Interviewer: The target is the cDENN domain of mouse folliculin: QPPKLTGFKSLRHMRQVLGAPSFRMLAWHVLMGNQVIWKSRDVNLVHSAFEVLRTMLPVGCVRIIPYSSQYEEAYRCNFLGLSPPVPIPAHVLASEFVVVVEVHTATRSNLHPAGCEDDQSLSKYEFVVTSGSPVAADRVGPTILNKIEAALT

The starting nanobody is: EVQVVESGGGLVQPGGSLRLSCAASGFSLIFIVVNIGWYRQAPGNQHERVAIILRDGNAFYPDSVKGRFTISRDNAKNTGYLQMNSLKSEDTAVYYCATTLPLRYRVTQWYWGQGTQVTVSS

Here is the predicted structure of the unmutated complex.
């Protein structure tokens, strides 16, 4: 059996860690079948995120590449993990059918050395969620997304 | 409180030009807007993205406006601009600017304003 993954435990946990607006944008793209790209040095974190996110989709609708040394086209995978230096083509970054999560290591006051830091809490990371079309998730969301978010609060 | 204000709309003849501005304010210094996008909505339609400019300056346009619209940004002022040339009646819409600010502590927020009306008519 694979070792337990350190990272995201559930959709509820992910929403708590990312915050509601970022989670809603990410989840909307997942439900729309758009490509989800996570840029991170922590491959296990990315794997845990994809295992959580895939529960939003039917089994046959998931193709995961949790680590790649190059950008992979959306028709090959809808969940793609990349290390930070791997370039994403500019037209993909601008796409309305792609969401990107950048994972950064926090280097300042949100790391509290005097006993406030929990290595398992993911608070050592900062997440930037971007898309070429964030407005659709804010203005008009699918009914299923609204029901999922209501259940997670 | 973060505010996004669109300006520069108005009434213009076909073939004319307008320059829209998008100013973001009300946040602590040192944040840099990640992406600036311009969207438009005519009555009864969904929002259509007419331009996006990425942090690195790369810009993208749909075919309906390519060659006529130019997006630009001034990162020092957290301000974006949309130059609209050769305007047509079908460009009539309310134009909105949407910006993303990368916040500390794992929060990304989208901000957009009230919109600015562009009317192209004879």
């Amino acid at each position: 059996q694979p070792p337990k993954l350190t990272g995201f435990k559930s959709l509820r946990h992910m929403r708590q860690v990312l915050g509601a607006p970022s989670f809603r944008m990410l989840a909307w793209h997942v439900l729309m079948g758009n490509q989800v790209i996570w840029k991170s040095r922590d491959v296990n974190l990315v794997h845990s995120a994809f295992e959580v996110l895939r529960t939003m989709l039917p089994v046959g609708c998931v193709r995961i590449i949790p680590y790649s040394s190059q950008y992979e086209e959306a028709y090959r995978c809808n969940f793609l993990g990349l290390s930070p230096p791997v370039p994403i083509p500019a037209h993909v970054l601008a796409s309305e059918f792609v969401v990107v999560v950048e994972v950064h290591t926090a280097t300042r006051s949100n790391l509290h050395p005097a006993g406030c830091e929990d290595d398992q809490s993911l608070s050592k990371y900062e997440f930037v969620v971007t898309s070429g079309s964030p407005v659709a998730a804010d203005r008009v969301g699918p009914t299923i997304l609204n029901k999922i978010e209501a259940a997670l609060t | 409180e973060v505010q996004v204000v669109e300006s520069g709309g108005g009434l213009v003849q076909p073939g004319g030009s307008l320059r829209l501005s998008c100013a973001a304010s009300g946040f602590s210094l040192i944040f840099i807007v990640v992406n600036i996008g311009w969207y438009r909505q005519a009555p009864g339609n969904q929002h259509e993205r007419v331009a996006i400019i990425l942090r690195d300056g790369n810009a993208f346009y749909p075919d309906s406006v390519k060659g006529r619209f130019t997006i630009s940004r001034d990162n020092a002022k957290n301000t974006g601009y949309l130059q609209m040339n050769s305007l047509k009646s079908e460009d009539t819409a309310v134009y909105y600017c949407a910006t993303t600010l990368p916040l500390r502590y794992r929060v990304t927020q989208w901000y957009w304003g009230q919109g600015t009306q562009v009317t192209v008519s004879s």

Where do they meet?

Designer: Around the target's strand from Phe127 to Thr130, the loop after it, and helices bearing Met25, Ala94 and Pro134. Numbering is sequential along each chain, with no antibody scheme. All structures and outcomes here are computed predictions, untested by experiment.

Interviewer: Binder Asn58 rests on target Ala90, and binder Trp110 on target Met25 and Pro134. Is N58F/W110M bad news for binding?

Designer: Yes, predicted binding suffers badly. No reliable pose emerges, and either mutation could be responsible.

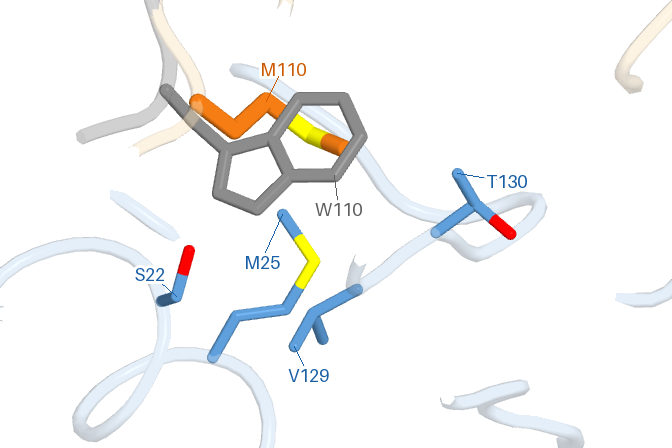
W110M near target Met25 and Thr130, with the old binder overlaid on the new pose (old side chain gray, new orange, target residues blue). Throughout, dashed lines are the polar contacts of just the one model drawn; a bond that most other predictions lack is treated as absent in the text.

Interviewer: At the same positions, is N58W/W110V predicted to be the better binder?

Designer: No, far worse, again without a settled pose. Valine may be too small to replace tryptophan, though position 58 changes too.

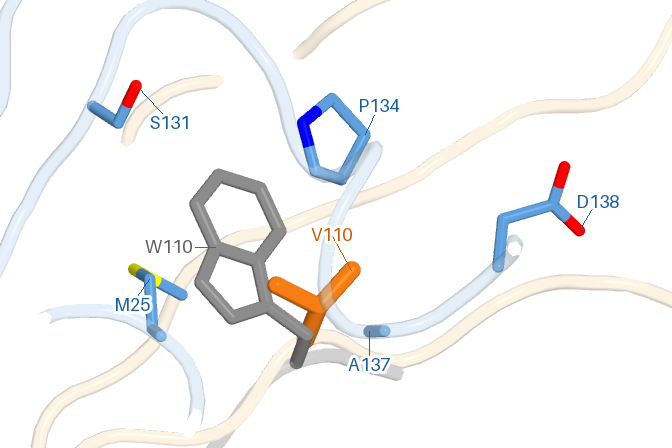
W110V with target Met25, Pro134 and Asp138.

Interviewer: Binder Arg106 lies against target Glu126, while binder Thr108 grazes target Ser22, Val128 and Val129. Does R106M/T108I weaken or strengthen the association?

Designer: It greatly weakens the modelled association. Two polar CDR3 side chains turn hydrophobic, but the pose is too uncertain to explain the loss.

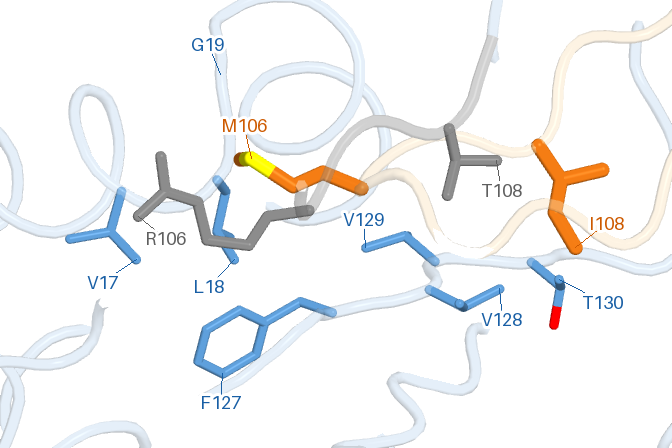
R106M/T108I with target Leu18, Val128 and Val129.

Interviewer: Binder Asn35, in CDR1, brushes target Ser131, and binder Thr100, in CDR3, has no steady partner. Would N35I/T100L make binding worse or better?

Designer: Slightly better in the prediction, so this becomes the incumbent. Ile35 still only brushes that serine, but Leu100 packs against target Thr130, and binder Trp110 gains target Gly132. The extra nonpolar packing plausibly helps, though neither mutation is isolated.

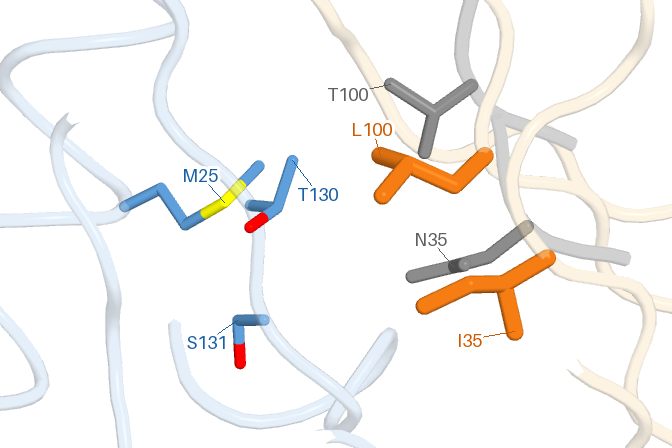
N35I/T100L with target Met25, Thr130 and Ser131.

Interviewer: Binder Tyr105 now has no lasting contact, and binder Val107 skims target Leu18 and Ser22. Is binding diminished in Y105G/V107G?

Designer: No, predicted binding is enhanced, making this the incumbent. Gly107 skims the same residues plus target Phe127, Gly105 stays free, and binder Arg106 leaves target Glu126. These contacts explain little; perhaps glycine lets CDR3 bend more comfortably.

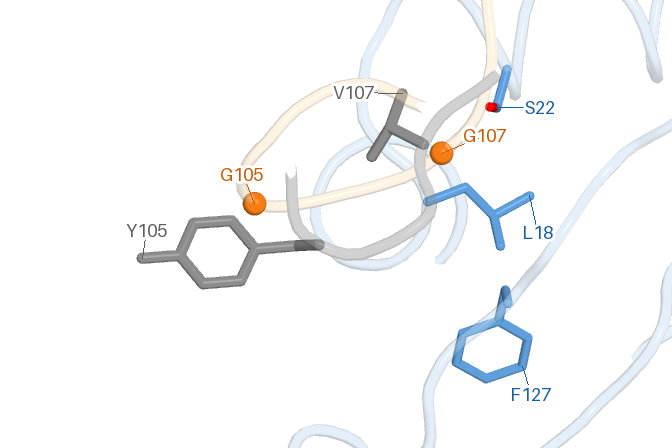
Y105G/V107G with target Leu18, Ser22 and Phe127.

Interviewer: Binder Phe31 has no regular partner, and binder Gln109 leans on target Pro21. Is F31R/Q109E bad news?

Designer: Probably, for predicted binding. Glu109 keeps the proline, and Arg31 grazes target Glu126. Binder Arg106 gains a hydrogen bond to the target's Ser123 backbone, and binder Trp112 meets target Val135, so the contacts don't explain a decline.

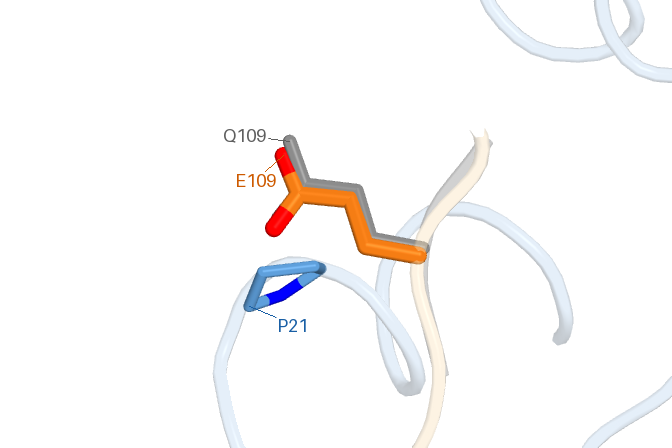
Q109E with target Pro21.

Interviewer: In the incumbent, Arg106 hydrogen-bonds to the target's Gln16 backbone. Binder Trp110 covers target Gly132 through Pro134, bonding to the Ser133 backbone. Is R106F/W110F predicted to bind better?

Designer: No, far worse, with no dependable pose. Phenylalanine's side chain can donate neither hydrogen bond, which may matter.

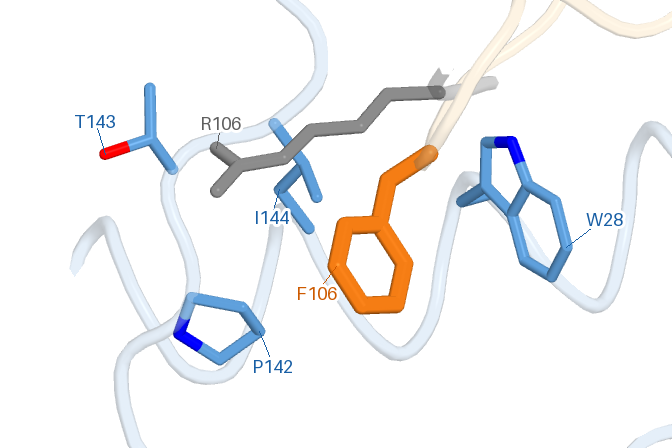
R106F near target Trp28 and Pro142, with the old binder overlaid on the new pose.

Interviewer: Binder Thr108 now packs against target Val128 and hydrogen-bonds to target Ser22 through its backbone and to the target's Val129 backbone through its hydroxyl. Does T108R/W110T, also replacing that tryptophan, weaken or strengthen the association?

Designer: It weakens it sharply in the prediction. No convincing placement remains, possibly because two neighboring anchors go at once.

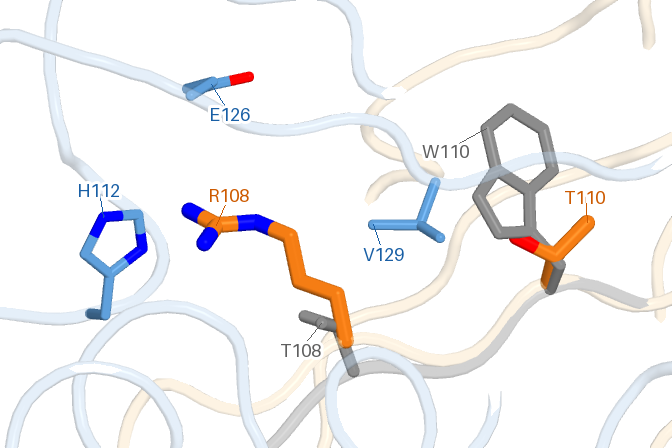
T108R/W110T near target His112, Glu126 and Val129, with the old binder overlaid on the new pose.

Interviewer: Would I35Q/T108F, changing that threonine and the isoleucine brushing target Ser131, make binding worse or better?

Designer: Neither, as modelled, so the incumbent stays. Phe108 retains target Ser22 and Val128 but loses the hydroxyl's bond. Gln35 gains one to the target's Ser131 backbone, perhaps compensating. Elsewhere, binder Phe31 and Arg106 add packing while CDR2 loses some at target Ala90.

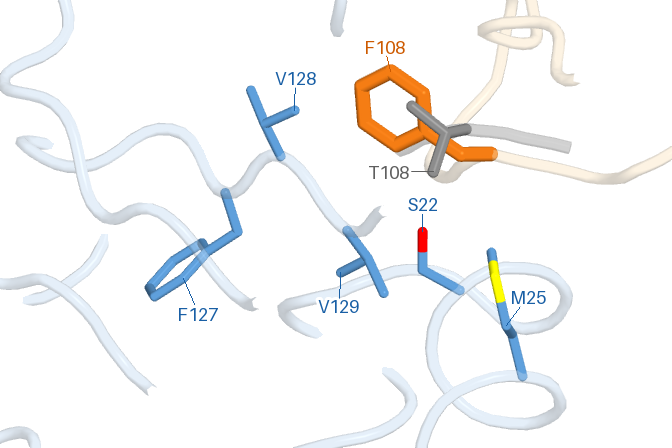
T108F with target Ser22, Val128 and Val129.

Interviewer: G107I/W110Y alters the glycine beside target Leu18 and the tryptophan over target Pro134. Is binding diminished?

Designer: Yes, predicted binding falls steeply, and the pose is unresolved. Isoleucine may stiffen the loop, and tyrosine may not reproduce tryptophan's fit.

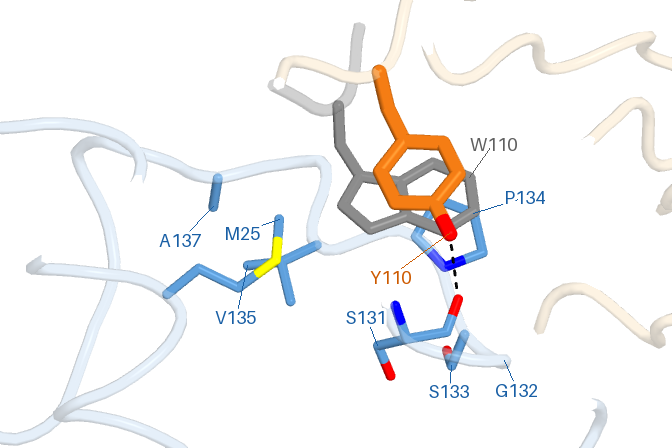
W110Y with target Met25, Ser133 and Pro134.

Interviewer: Binder Leu103 rests on target Pro21. Is L103F/W110L, again replacing the tryptophan, bad news?

Designer: Yes, computed binding suffers greatly, with no trustworthy pose. Every mutant lacking Trp110 fares this way, suggesting its broad ring and hydrogen-bond donor matter, although it never changes alone.

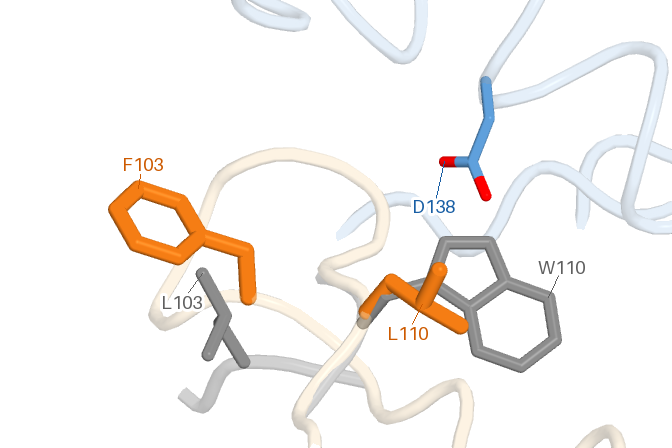
L103F/W110L near target Asp138, with the old binder overlaid on the new pose.

Interviewer: Binder Leu54, in CDR2, sits against target Ala90, Leu93 and Ala94. Is L54A/T108L, also changing the strand-bound threonine, predicted to bind better?

Designer: No, far worse, and it finds no clear placement. Alanine probably leaves that hydrophobic patch underfilled, while leucine lacks threonine's hydroxyl.

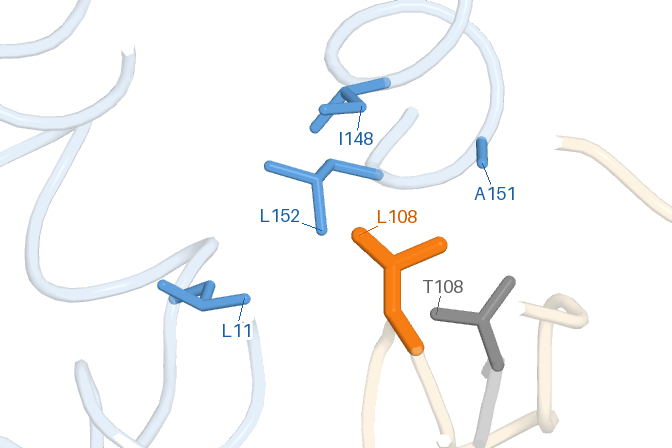
T108L near target Leu11, Ile148 and Leu152, with the old binder overlaid on the new pose.

Interviewer: T108Y/Q109L changes the same threonine and the glutamine on target Pro21. Does it weaken or strengthen the association?

Designer: It greatly weakens the predicted association, leaving the pose uncertain. Bulk alone seems an insufficient reason, since phenylalanine is tolerated at 108 alongside Gln35.

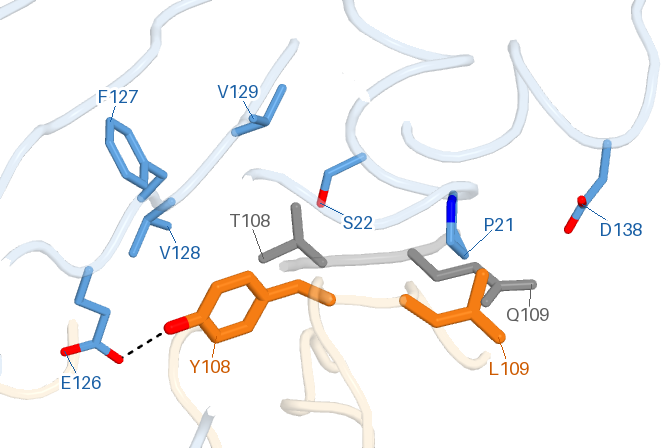
T108Y/Q109L with target Pro21, Ser22 and Val128.

Interviewer: Would G107H/Q109F, replacing that glutamine and the glycine skimming target Ser22, make binding worse or better?

Designer: Much worse, by prediction. Both new rings press on target Pro21. Binder His47 and Arg104 gain contacts, but binder Leu54 and Asn58 lose target Ala90, so the added bulk may shift the nanobody.

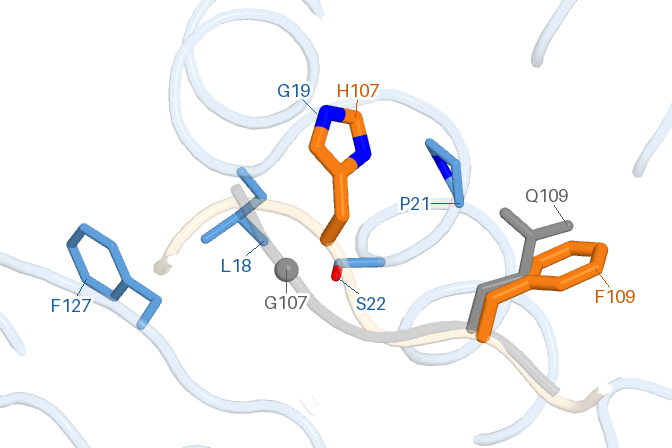
G107H/Q109F with target Leu18, Pro21 and Ser22.

Interviewer: Binder Phe60 lies across target Ala90, His91 and Ala94. Is binding diminished in F60H/G107L, which also replaces that glycine?

Designer: Yes, severely in the prediction, with no credible pose. Polar histidine may suit the alanine patch poorly, and leucine may restrict CDR3.

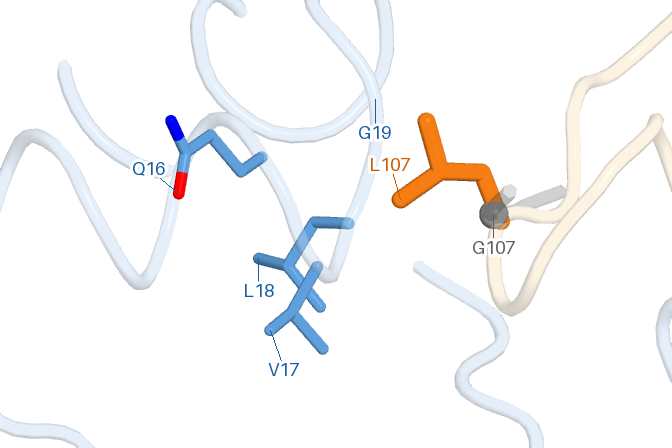
G107L near target Gln16 through Gly19, with the old binder overlaid on the new pose.

Interviewer: I35Y/Q109E changes the residues by target Ser131 and Pro21. Is that bad news?

Designer: No, it's neutral for predicted binding, and the incumbent stays. Tyr35 bonds to the target's Leu93 backbone and packs along target Thr130 through Gly132, while Glu109 keeps the proline. Glutamate might offset tyrosine's gains, but the pair doesn't establish that.

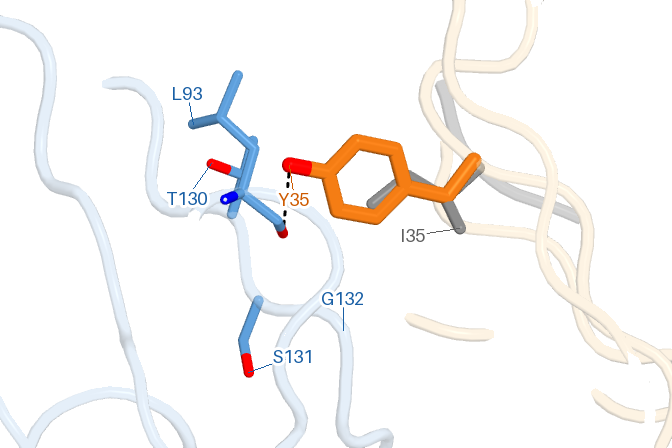
I35Y with target Leu93 and Thr130 through Gly132.

Interviewer: L103W/R106M replaces the leucine on target Pro21 and the arginine bonded to target Gln16. Is it predicted to bind better?

Designer: No, worse. Trp103 finds no steady partner, and Met106 only grazes the target around Leu18 and Ser22. Losing both original contacts seems to outweigh framework gains, including a salt bridge from binder Arg49 to target Glu96.

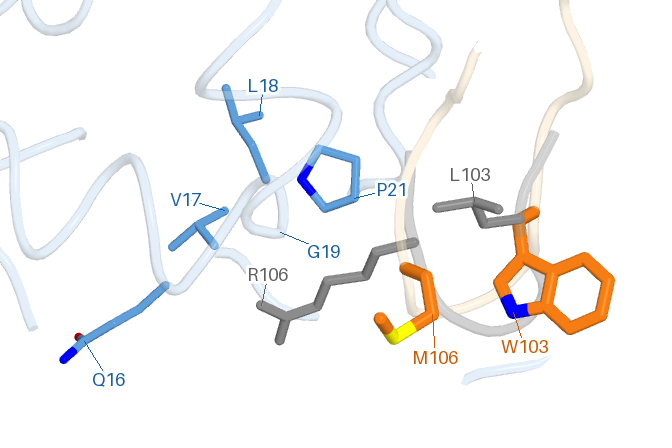
L103W/R106M with target Gln16, Leu18 and Pro21.

Interviewer: Binder Ile36 and Gly105 make no consistent target contact. Does I36L/G105Y weaken or strengthen the association?

Designer: Neither, as computed, so it isn't kept. Leu36 stays clear of the target, and the Tyr105 backbone bonds to target Ser109. Tyrosine's harmless return hints that the earlier glycine gain owes more to position 107.

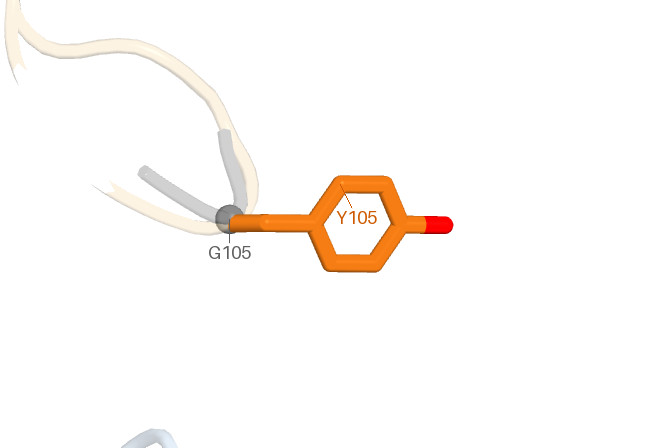
G105Y, with no target residue close enough to draw.

Interviewer: In CDR1, Phe31 still lacks a partner, and Val34 lightly touches target Thr130. Would F31R/V34L make binding worse or better?

Designer: Better, by prediction, and both mutations are kept. Arg31 has no steady contact, while Leu34 grazes target Val128 and Thr130. Leucine's longer reach or arginine's suitability for solvent may help, but the contacts leave the reason open.

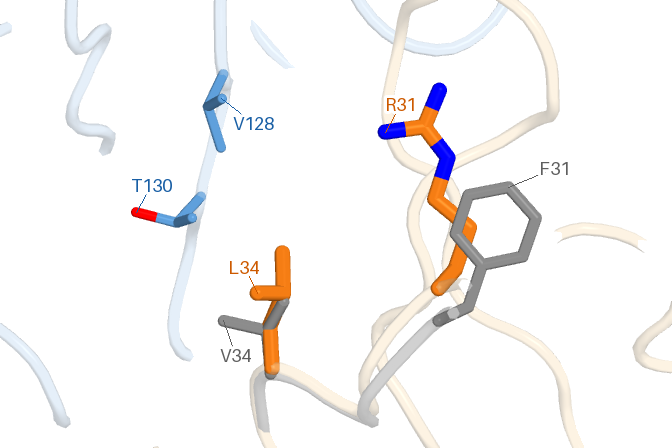
F31R/V34L with target Val128 and Thr130.

Interviewer: Which design ranks highest overall?

Designer: That one, carrying F31R/V34L/N35I/T100L/Y105G/V107G. It is predicted to bind far better than the start, with moderate confidence in its interface. Its sequence is: EVQVVESGGGLVQPGGSLRLSCAASGFSLIRIVLIIGWYRQAPGNQHERVAIILRDGNAFYPDSVKGRFTISRDNAKNTGYLQMNSLKSEDTAVYYCATLLPLRGRGTQWYWGQGTQVTVSS

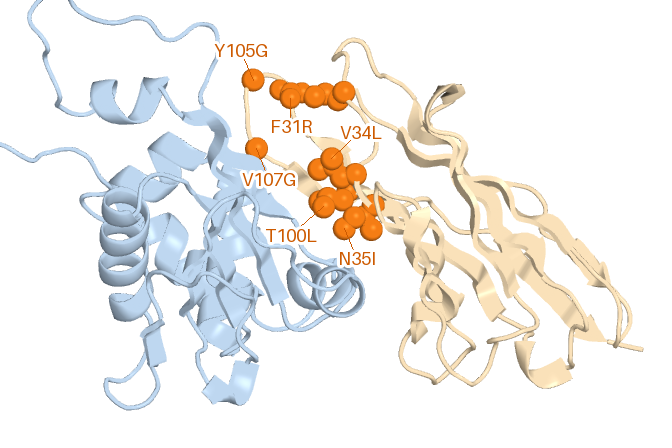
The final complex, target pale blue and binder pale orange, with side chains that differ from the start as orange spheres.

Interviewer: So what does this target want from a binder?

Designer: The predictions most consistently favor Trp110, against target Met25 and Gly132 through Pro134. They favor hydrophobic Leu54 and Phe60 on the target's Ala90 to Ala94 helix, Leu100 on target Met25 and Thr130, and Leu103 with Gln109 on target Pro21. Binder Thr108 supplies hydrogen bonds to target Ser22 and Val129, while framework Arg49 bonds to the target's Ala94 and Gly132 backbones.

They also favor glycine at binder position 107 and arginine at 106, with more latitude at 35 and 105. They argue against replacing Trp110, enlarging 107, or treating extra contacts as proof of improvement. Since the mutations all come in pairs, each single-position preference remains an inference.